The target is a winged helix-turn-helix protein from Methanobrevibacter.

Target sequence: MDNSVKYILKSSYRVRVLQAIGHDVKTPSQIAKDSSVLNNHISRTLRQLYENDLIELINPEMHCGRLYRLTEKGLVVLSIINNESVQ

Starting minibinder sequence: SLKNMSPKEMEQRLNALVEAAERFGTPRARRELREVLAMLIKMFGLEEKIDDDYDEDDLLDLVNEHLDKAVAEEKAANQ

Computed backbone of the complex, before any changes:
Amino acid sequence: MDNSVKYILKSSYRVRVLQAIGHDVKTPSQIAKDSSVLNNHISRTLRQLYENDLIELINPEMHCGRLYRLTEKGLVVLSIINNESVQ
Amino acid sequence: SLKNMSPKEMEQRLNALVEAAERFGTPRARRELREVLAMLIKMFGLEEKIDDDYDEDDLLDLVNEHLDKAVAEEKAANQ
């Protein structure tokens, strides 16, 4: 079992945020809306995913309008989770 | 005590402890957070969901998931 898959599955926040980003590029506000995760949990969840190399900032030098997308690792984990959900 | 608090009050208390632990980083702030997390885990009956590799962030998320539900249910009941 992939440790990153287990890590994501420990938290519904991590699952919902990963799925809400999907193959898109989104701001934290868009992610909160699309994931239905309360705003007070979004920053912690994004930090956790970032530290685990599952998401990346497209514009790290910008101070406003932070844009996130899944890394290659994040996309692999997403595909595994989505395949398990179909089961 | 925690069992006399509403779900919203528990949520507010936990959020304040998280902020204090992150902001000040003292051993006392971190210990207090762990103590409250342990109490909430017992209160929500979550011991069977936890295994050896759950860290503090994992425990906090598990507790917050149950608090989110409890707060939402209290809100609906007050309608």

All structures and binding outcomes described here are computed predictions, not laboratory measurements.

Is the Asn15His/Asn64Phe variant predicted to be a better binder than the starting design? The binder's Asn15, in helix 1, grazes target Asn40, while its Asn64, in helix 3, rests against target Tyr13 and His41. Yes, it is predicted better, and becomes the template for further edits. His15 settles against Asn40, and Phe64 keeps the old contacts while reaching target Arg44. Binder Leu60 eases off Arg44, and binder Asp57 moves its salt bridge from there to target Arg47. The rings probably cover more surface, though neither edit can take sole credit.

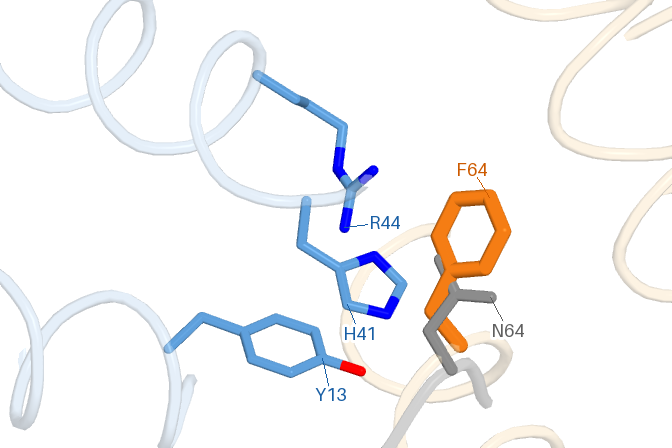
Asn64Phe beside target Tyr13, His41 and Arg44, with the old side chain gray, the new one orange and target residues blue. Throughout, dashed lines are the polar contacts of just the one model drawn; the text follows the consensus of the predictions, so the two can differ.

Does the Glu22Arg/Asp58Ser variant hold the target more tightly? In the template, Glu22 forms a salt bridge with target Arg47, and Asp58 with target Lys10 and Arg14. Seemingly not; its predicted grip loosens. Arg22 finds no lasting partner, while Ser58 touches Lys10 and hydrogen-bonds to Arg14. Losing acids that face a positive surface is the likely cost.

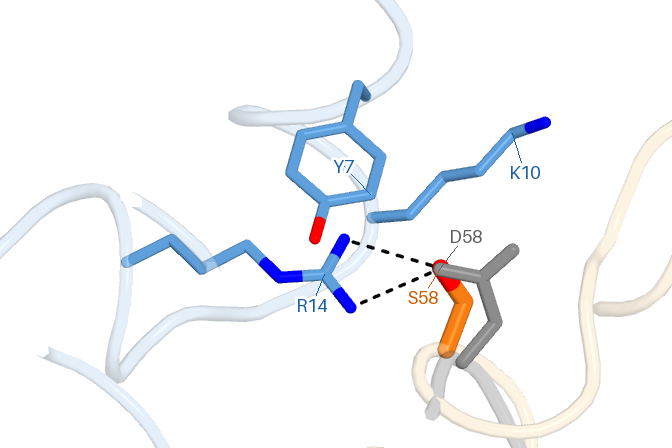
Asp58Ser with target Tyr7, Lys10 and Arg14.

True or false: would Asp58Asn/Asp68Pro favor binding? The template's Asp58 pairs with target Lys10 and Arg14, and its Asp68 hydrogen-bonds to target Tyr13 and His41. False; it is predicted to disfavor binding strongly. No reliable bound arrangement emerges, so contacts cannot explain the result. Asparagine removes a charge and proline may disrupt helix 3; either could contribute.

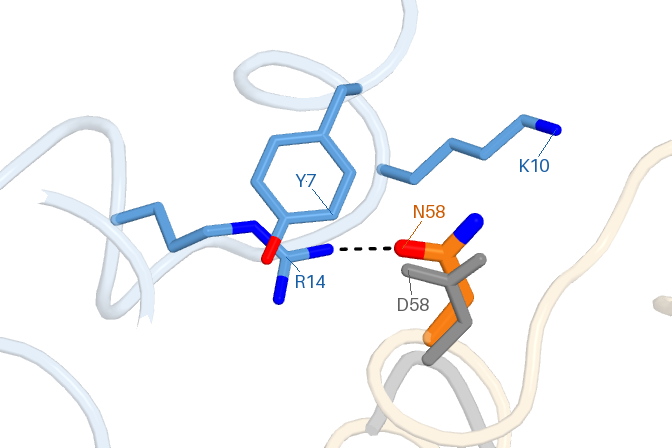
Asp58Asn with target Tyr7, Lys10 and Arg14.

How would Glu65Ile/Asp68His change engagement with the target? Binder Glu65 hydrogen-bonds to target Ser12, including its backbone, and binder Asp68 to target Tyr13 and His41. Predicted engagement weakens greatly. Ile65 only leans on Tyr13, His68 brushes target Leu38, and binder Phe64 loses its backbone hydrogen bond to Tyr13. The loss of this polar network probably explains the drop.

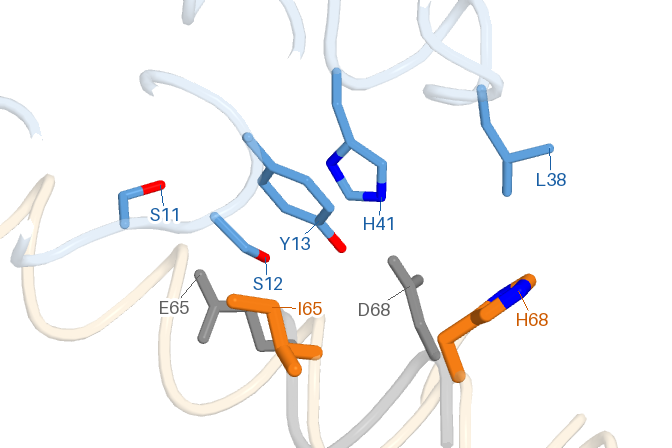
Glu65Ile/Asp68His with target Ser12, Tyr13, Leu38 and His41.

What is Asp61Leu/Glu65Met likely to do to binding? Binder Asp61 hydrogen-bonds to target Ser11 and pairs with target Arg14 and Arg44, while binder Glu65 holds target Ser12 and Tyr13. It is predicted to diminish binding sharply. The binder docks differently, with Leu61 against target Leu46, Arg47, Tyr50 and Tyr68, and Met65 against target Tyr50 and Leu57. Two greasy side chains presumably cannot satisfy the original polar site.

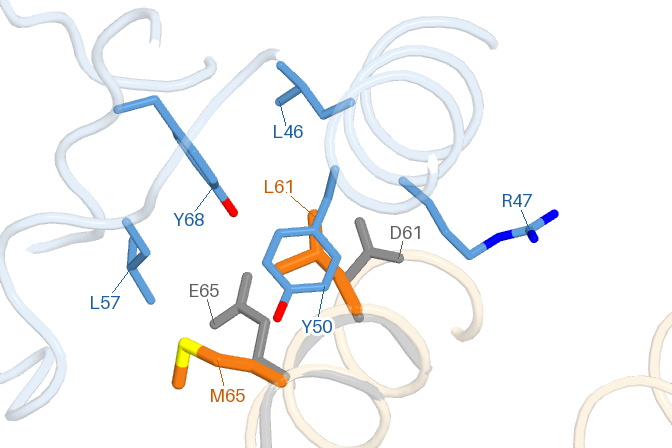
Asp61Leu/Glu65Met, with the old binder laid onto the new pose, beside target Leu46, Arg47, Tyr50, Leu57 and Tyr68.

Is Glu65Asn, which shortens and neutralizes the side chain lying against target Ser12 and Tyr13, predicted to give the better binder? No, it is predicted comparable, and the template keeps Glu65. Asn65 packs less but still hydrogen-bonds to Ser12 and, through its backbone, to Tyr13. This suggests that hydrogen bonding matters more here than charge.

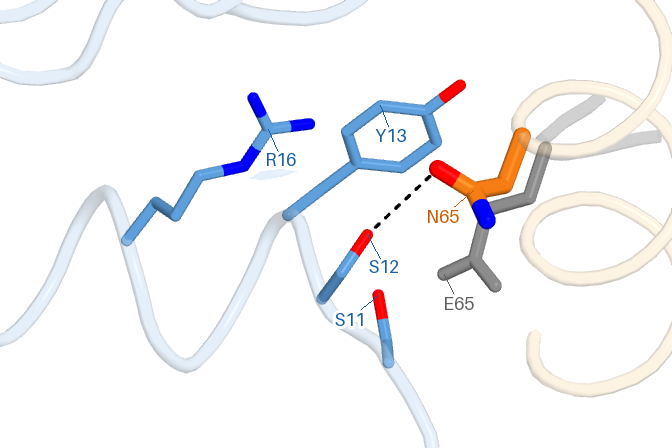
Glu65Asn with target Ser11, Ser12, Tyr13 and Arg16.

Does the Tyr54Glu variant hold on more tightly? Tyr54 sits in a binder loop and lies against target Lys10. Seemingly not; the modelled grip loosens, even though Glu54 makes a salt bridge with Lys10. A ring covering the lysine's hydrocarbon stem may be worth more than a charge pair that competes with water.

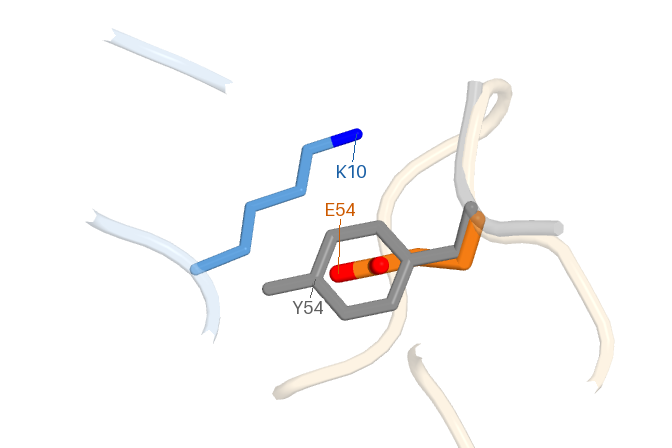
Tyr54Glu with target Lys10.

True or false: would Met10Gln/Tyr54Trp favor binding relative to the template? The binder's Met10, in helix 1, has no stable target contact, and its Tyr54 touches target Lys10. True, by prediction, and both edits enter the template. Gln10 likewise has no regular partner, while Trp54 keeps the contact with Lys10. A broader ring plausibly covers the lysine better, but this round does not separate the two edits.

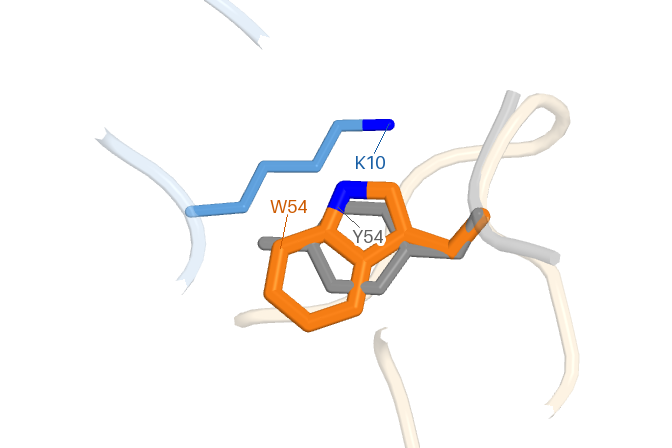
Tyr54Trp with target Lys10.

How would Phe64Val change engagement, given that the binder's ring spans target Tyr13, His41 and Arg44? It weakens computed engagement greatly. Val64 still touches Tyr13 and His41, but loses Arg44 and the backbone hydrogen bond to Tyr13, while binder Leu60 closes on Arg44. Valine probably lacks the reach for this patch, and its branched shape is less suited to a helix.

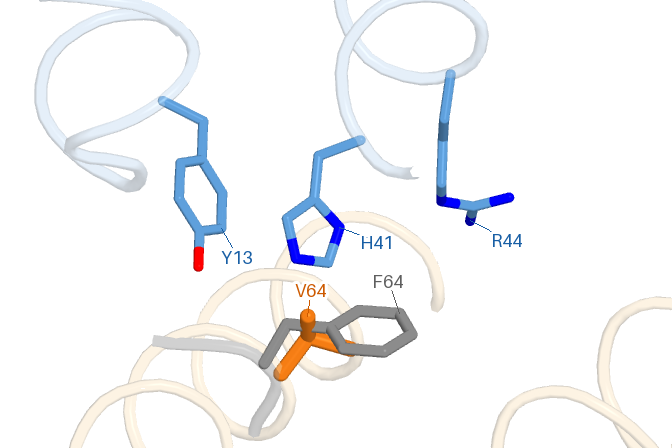
Phe64Val with target Tyr13, His41 and Arg44.

What is Asp61Ser/Asp68Glu likely to do to binding? Binder Asp61 contacts target Ser11, Tyr13, Arg14 and Arg44, and binder Asp68 bonds to target Tyr13 and His41. A steep decline is predicted. Ser61 retains Ser11 and Tyr13, and Glu68 keeps the hydrogen bonds, but the salt bridges from position 61 vanish, as does the one from binder Glu22 to target Arg47. The missing charge at 61 is the likelier cause, though it is not tested alone.

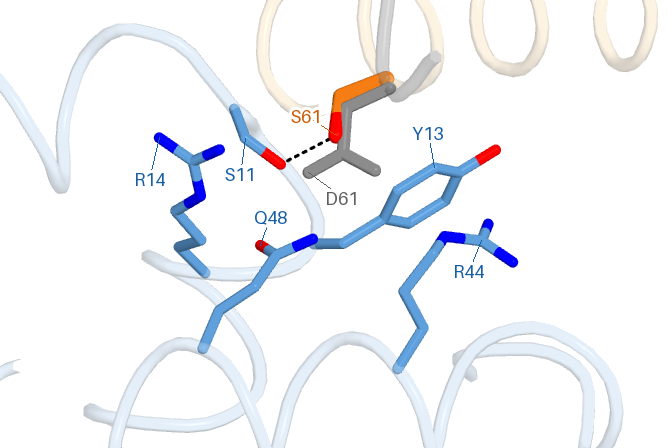
Asp61Ser with target Ser11, Tyr13, Arg14 and Arg44.

Is His15Tyr, which exchanges the helix 1 ring resting on target Asn40, predicted to make a better binder? No, the prediction is about the same, so His15 stays. Tyr15 rests on Asn40 too, suggesting that either ring supplies this contact.

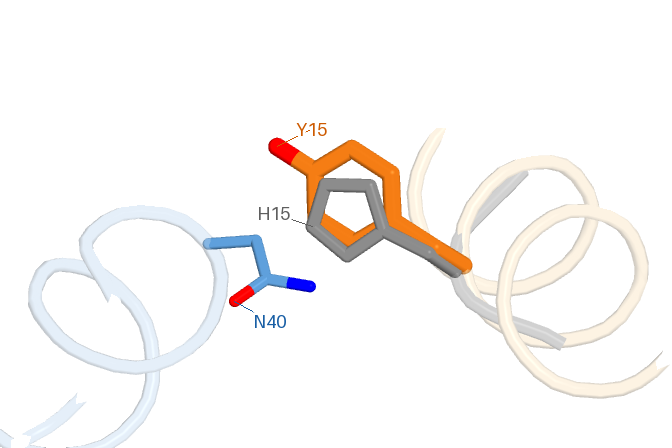
His15Tyr with target Asn40.

Does the Asp58Gln/Leu60Trp variant grip more tightly? In the binder's helix 3, Asp58 pairs with target Lys10 and Arg14, while Leu60 only skims target Arg44. Seemingly not; its predicted hold is far looser. The binder cannot be placed with confidence, leaving the new contacts unknown. Lost charge, crowding by tryptophan, or both could be responsible.

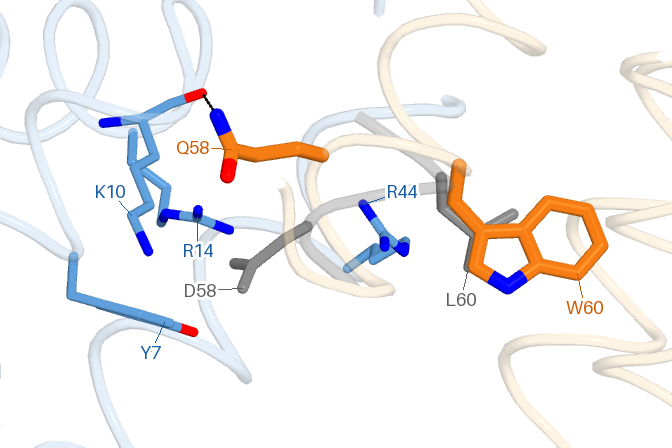
Asp58Gln/Leu60Trp with target Tyr7, Lys10, Arg14 and Arg44.

True or false: would Glu11Tyr/Phe64Gly favor binding? Binder Glu11, in helix 1, lightly touches target Asn40 and His41, and binder Phe64 covers target Tyr13, His41 and Arg44. False; binding is expected to suffer badly. Tyr11 gains a hydrogen bond to Asn40, but Gly64 keeps only the backbone bond to Tyr13. Binder Glu22 also loses target Arg47, and binder Asp68 no longer nestles against His41. Removing the ring probably leaves this patch bare, and glycine may loosen the helix.

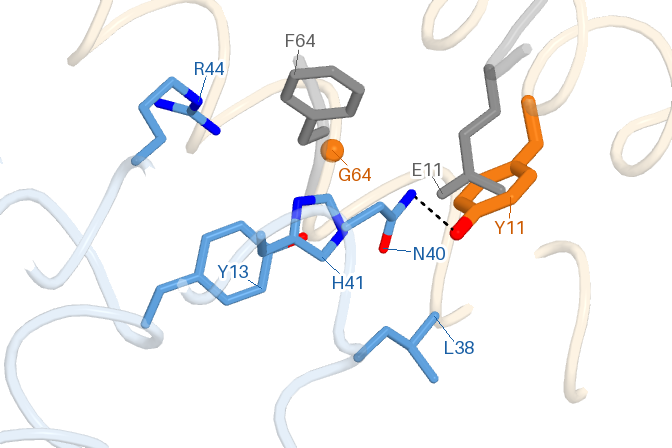
Glu11Tyr/Phe64Gly with target Tyr13, Asn40, His41 and Arg44.

How would Trp54Asp/Asp57Glu change engagement? Binder Trp54 lies on target Lys10, and binder Asp57 pairs with target Arg47 while touching target Gln48. Predicted engagement weakens. Asp54 forms a salt bridge with Lys10, Glu57 adds a hydrogen bond to Gln48, and binder Asp53 pairs with target Lys6. Yet Lys10 loses its packing against binder positions 54 and 58. As with Tyr54Glu, added polar contacts seem a poor substitute for the ring.

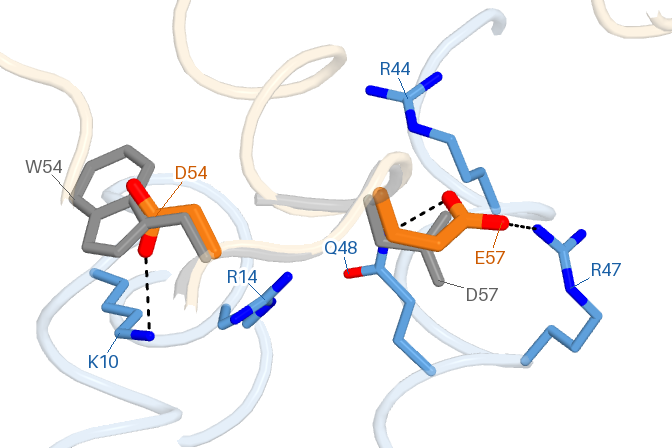
Trp54Asp/Asp57Glu with target Lys10, Arg47 and Gln48.

What is Phe64Val/Glu65Met likely to do to binding? These binder neighbors together contact target Ser12, Tyr13, His41 and Arg44. It is predicted to diminish binding severely. There is no dependable bound structure to inspect. Valine at 64 is already costly alone, and methionine at 65 probably forfeits the side-chain hydrogen bonds to Ser12.

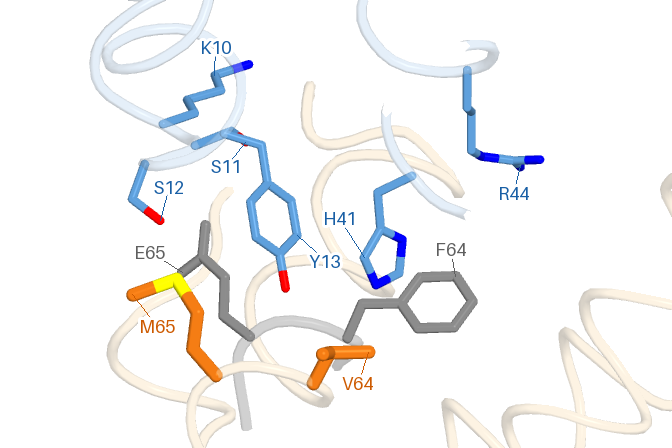
Phe64Val/Glu65Met with target Ser12, Tyr13, His41 and Arg44.

Is the Leu60Thr variant predicted to be the better binder? The template's Leu60 makes only glancing contact with target Arg44. Yes, it is predicted better, and Thr60 joins the template. It sits against Arg44, where a smaller, more polar side chain may fit more comfortably next to binder Phe64, although the contacts explain little beyond that.

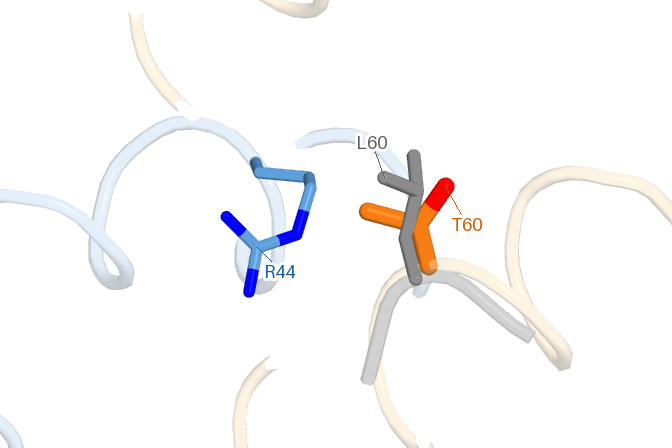
Leu60Thr with target Arg44.

Does the Glu22Gln/Asp57Tyr variant hold the target more tightly? Both binder acids pair with target Arg47, and Asp57 also touches target Gln48 and lies near the like-charged target Glu51. Seemingly not; the computed grip slackens. Gln22 just grazes target Arg44, and Tyr57 brushes target Arg14 and Gln48. Losing the salt bridges apparently outweighs any relief from repulsion.

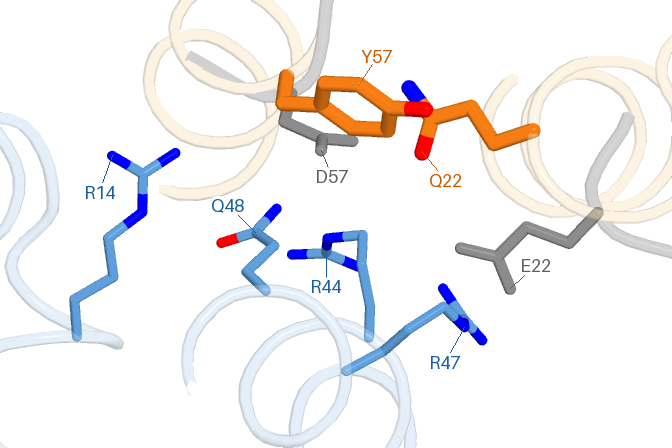
Glu22Gln/Asp57Tyr with target Arg14, Arg44, Arg47 and Gln48.

The best design overall carries Met10Gln/Asn15His/Tyr54Trp/Leu60Thr/Asn64Phe. It is predicted to bind far better than the start, with a confidently modelled interface.

Final sequence: SLKNMSPKEQEQRLHALVEAAERFGTPRARRELREVLAMLIKMFGLEEKIDDDWDEDDLTDLVFEHLDKAVAEEKAANQ

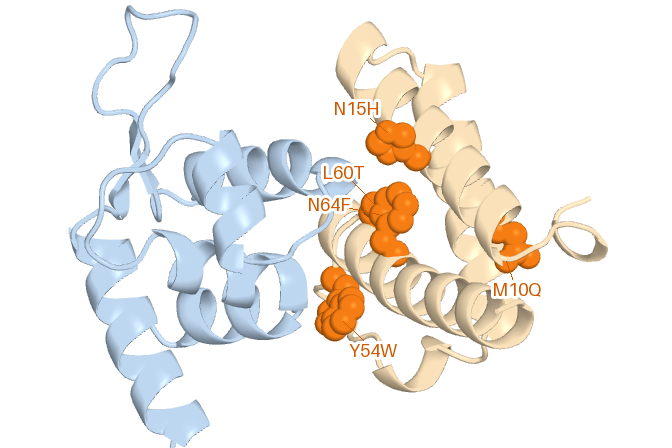
The final complex, with the target pale blue, the binder pale orange and side chains that differ from the start as orange spheres.

The predictions favor a binder whose helix 3 presents acids to the target's basic surface: Asp58 toward target Lys10 and Arg14, Asp61 toward target Arg14 and Arg44, and Asp57, joined by Glu22 from helix 1, toward target Arg47. They also favor hydrogen bonding, from Glu or Asn at binder position 65 to target Ser12, and from binder Asp68 to target Tyr13 and His41. Much of this evidence comes from paired edits, so individual contributions remain uncertain.

Among these polar contacts, the predictions favor well-placed rings: binder Phe64 across target Tyr13, His41 and Arg44, and an aromatic residue such as Trp at binder position 54 against target Lys10. Thr is preferred to Leu at binder position 60, while His and Tyr serve about equally at 15. They argue against shrinking the side chain at 64, trading the ring at 54 for an acid, removing the charges that face the target's arginines, and making the polar face of helix 3 hydrophobic.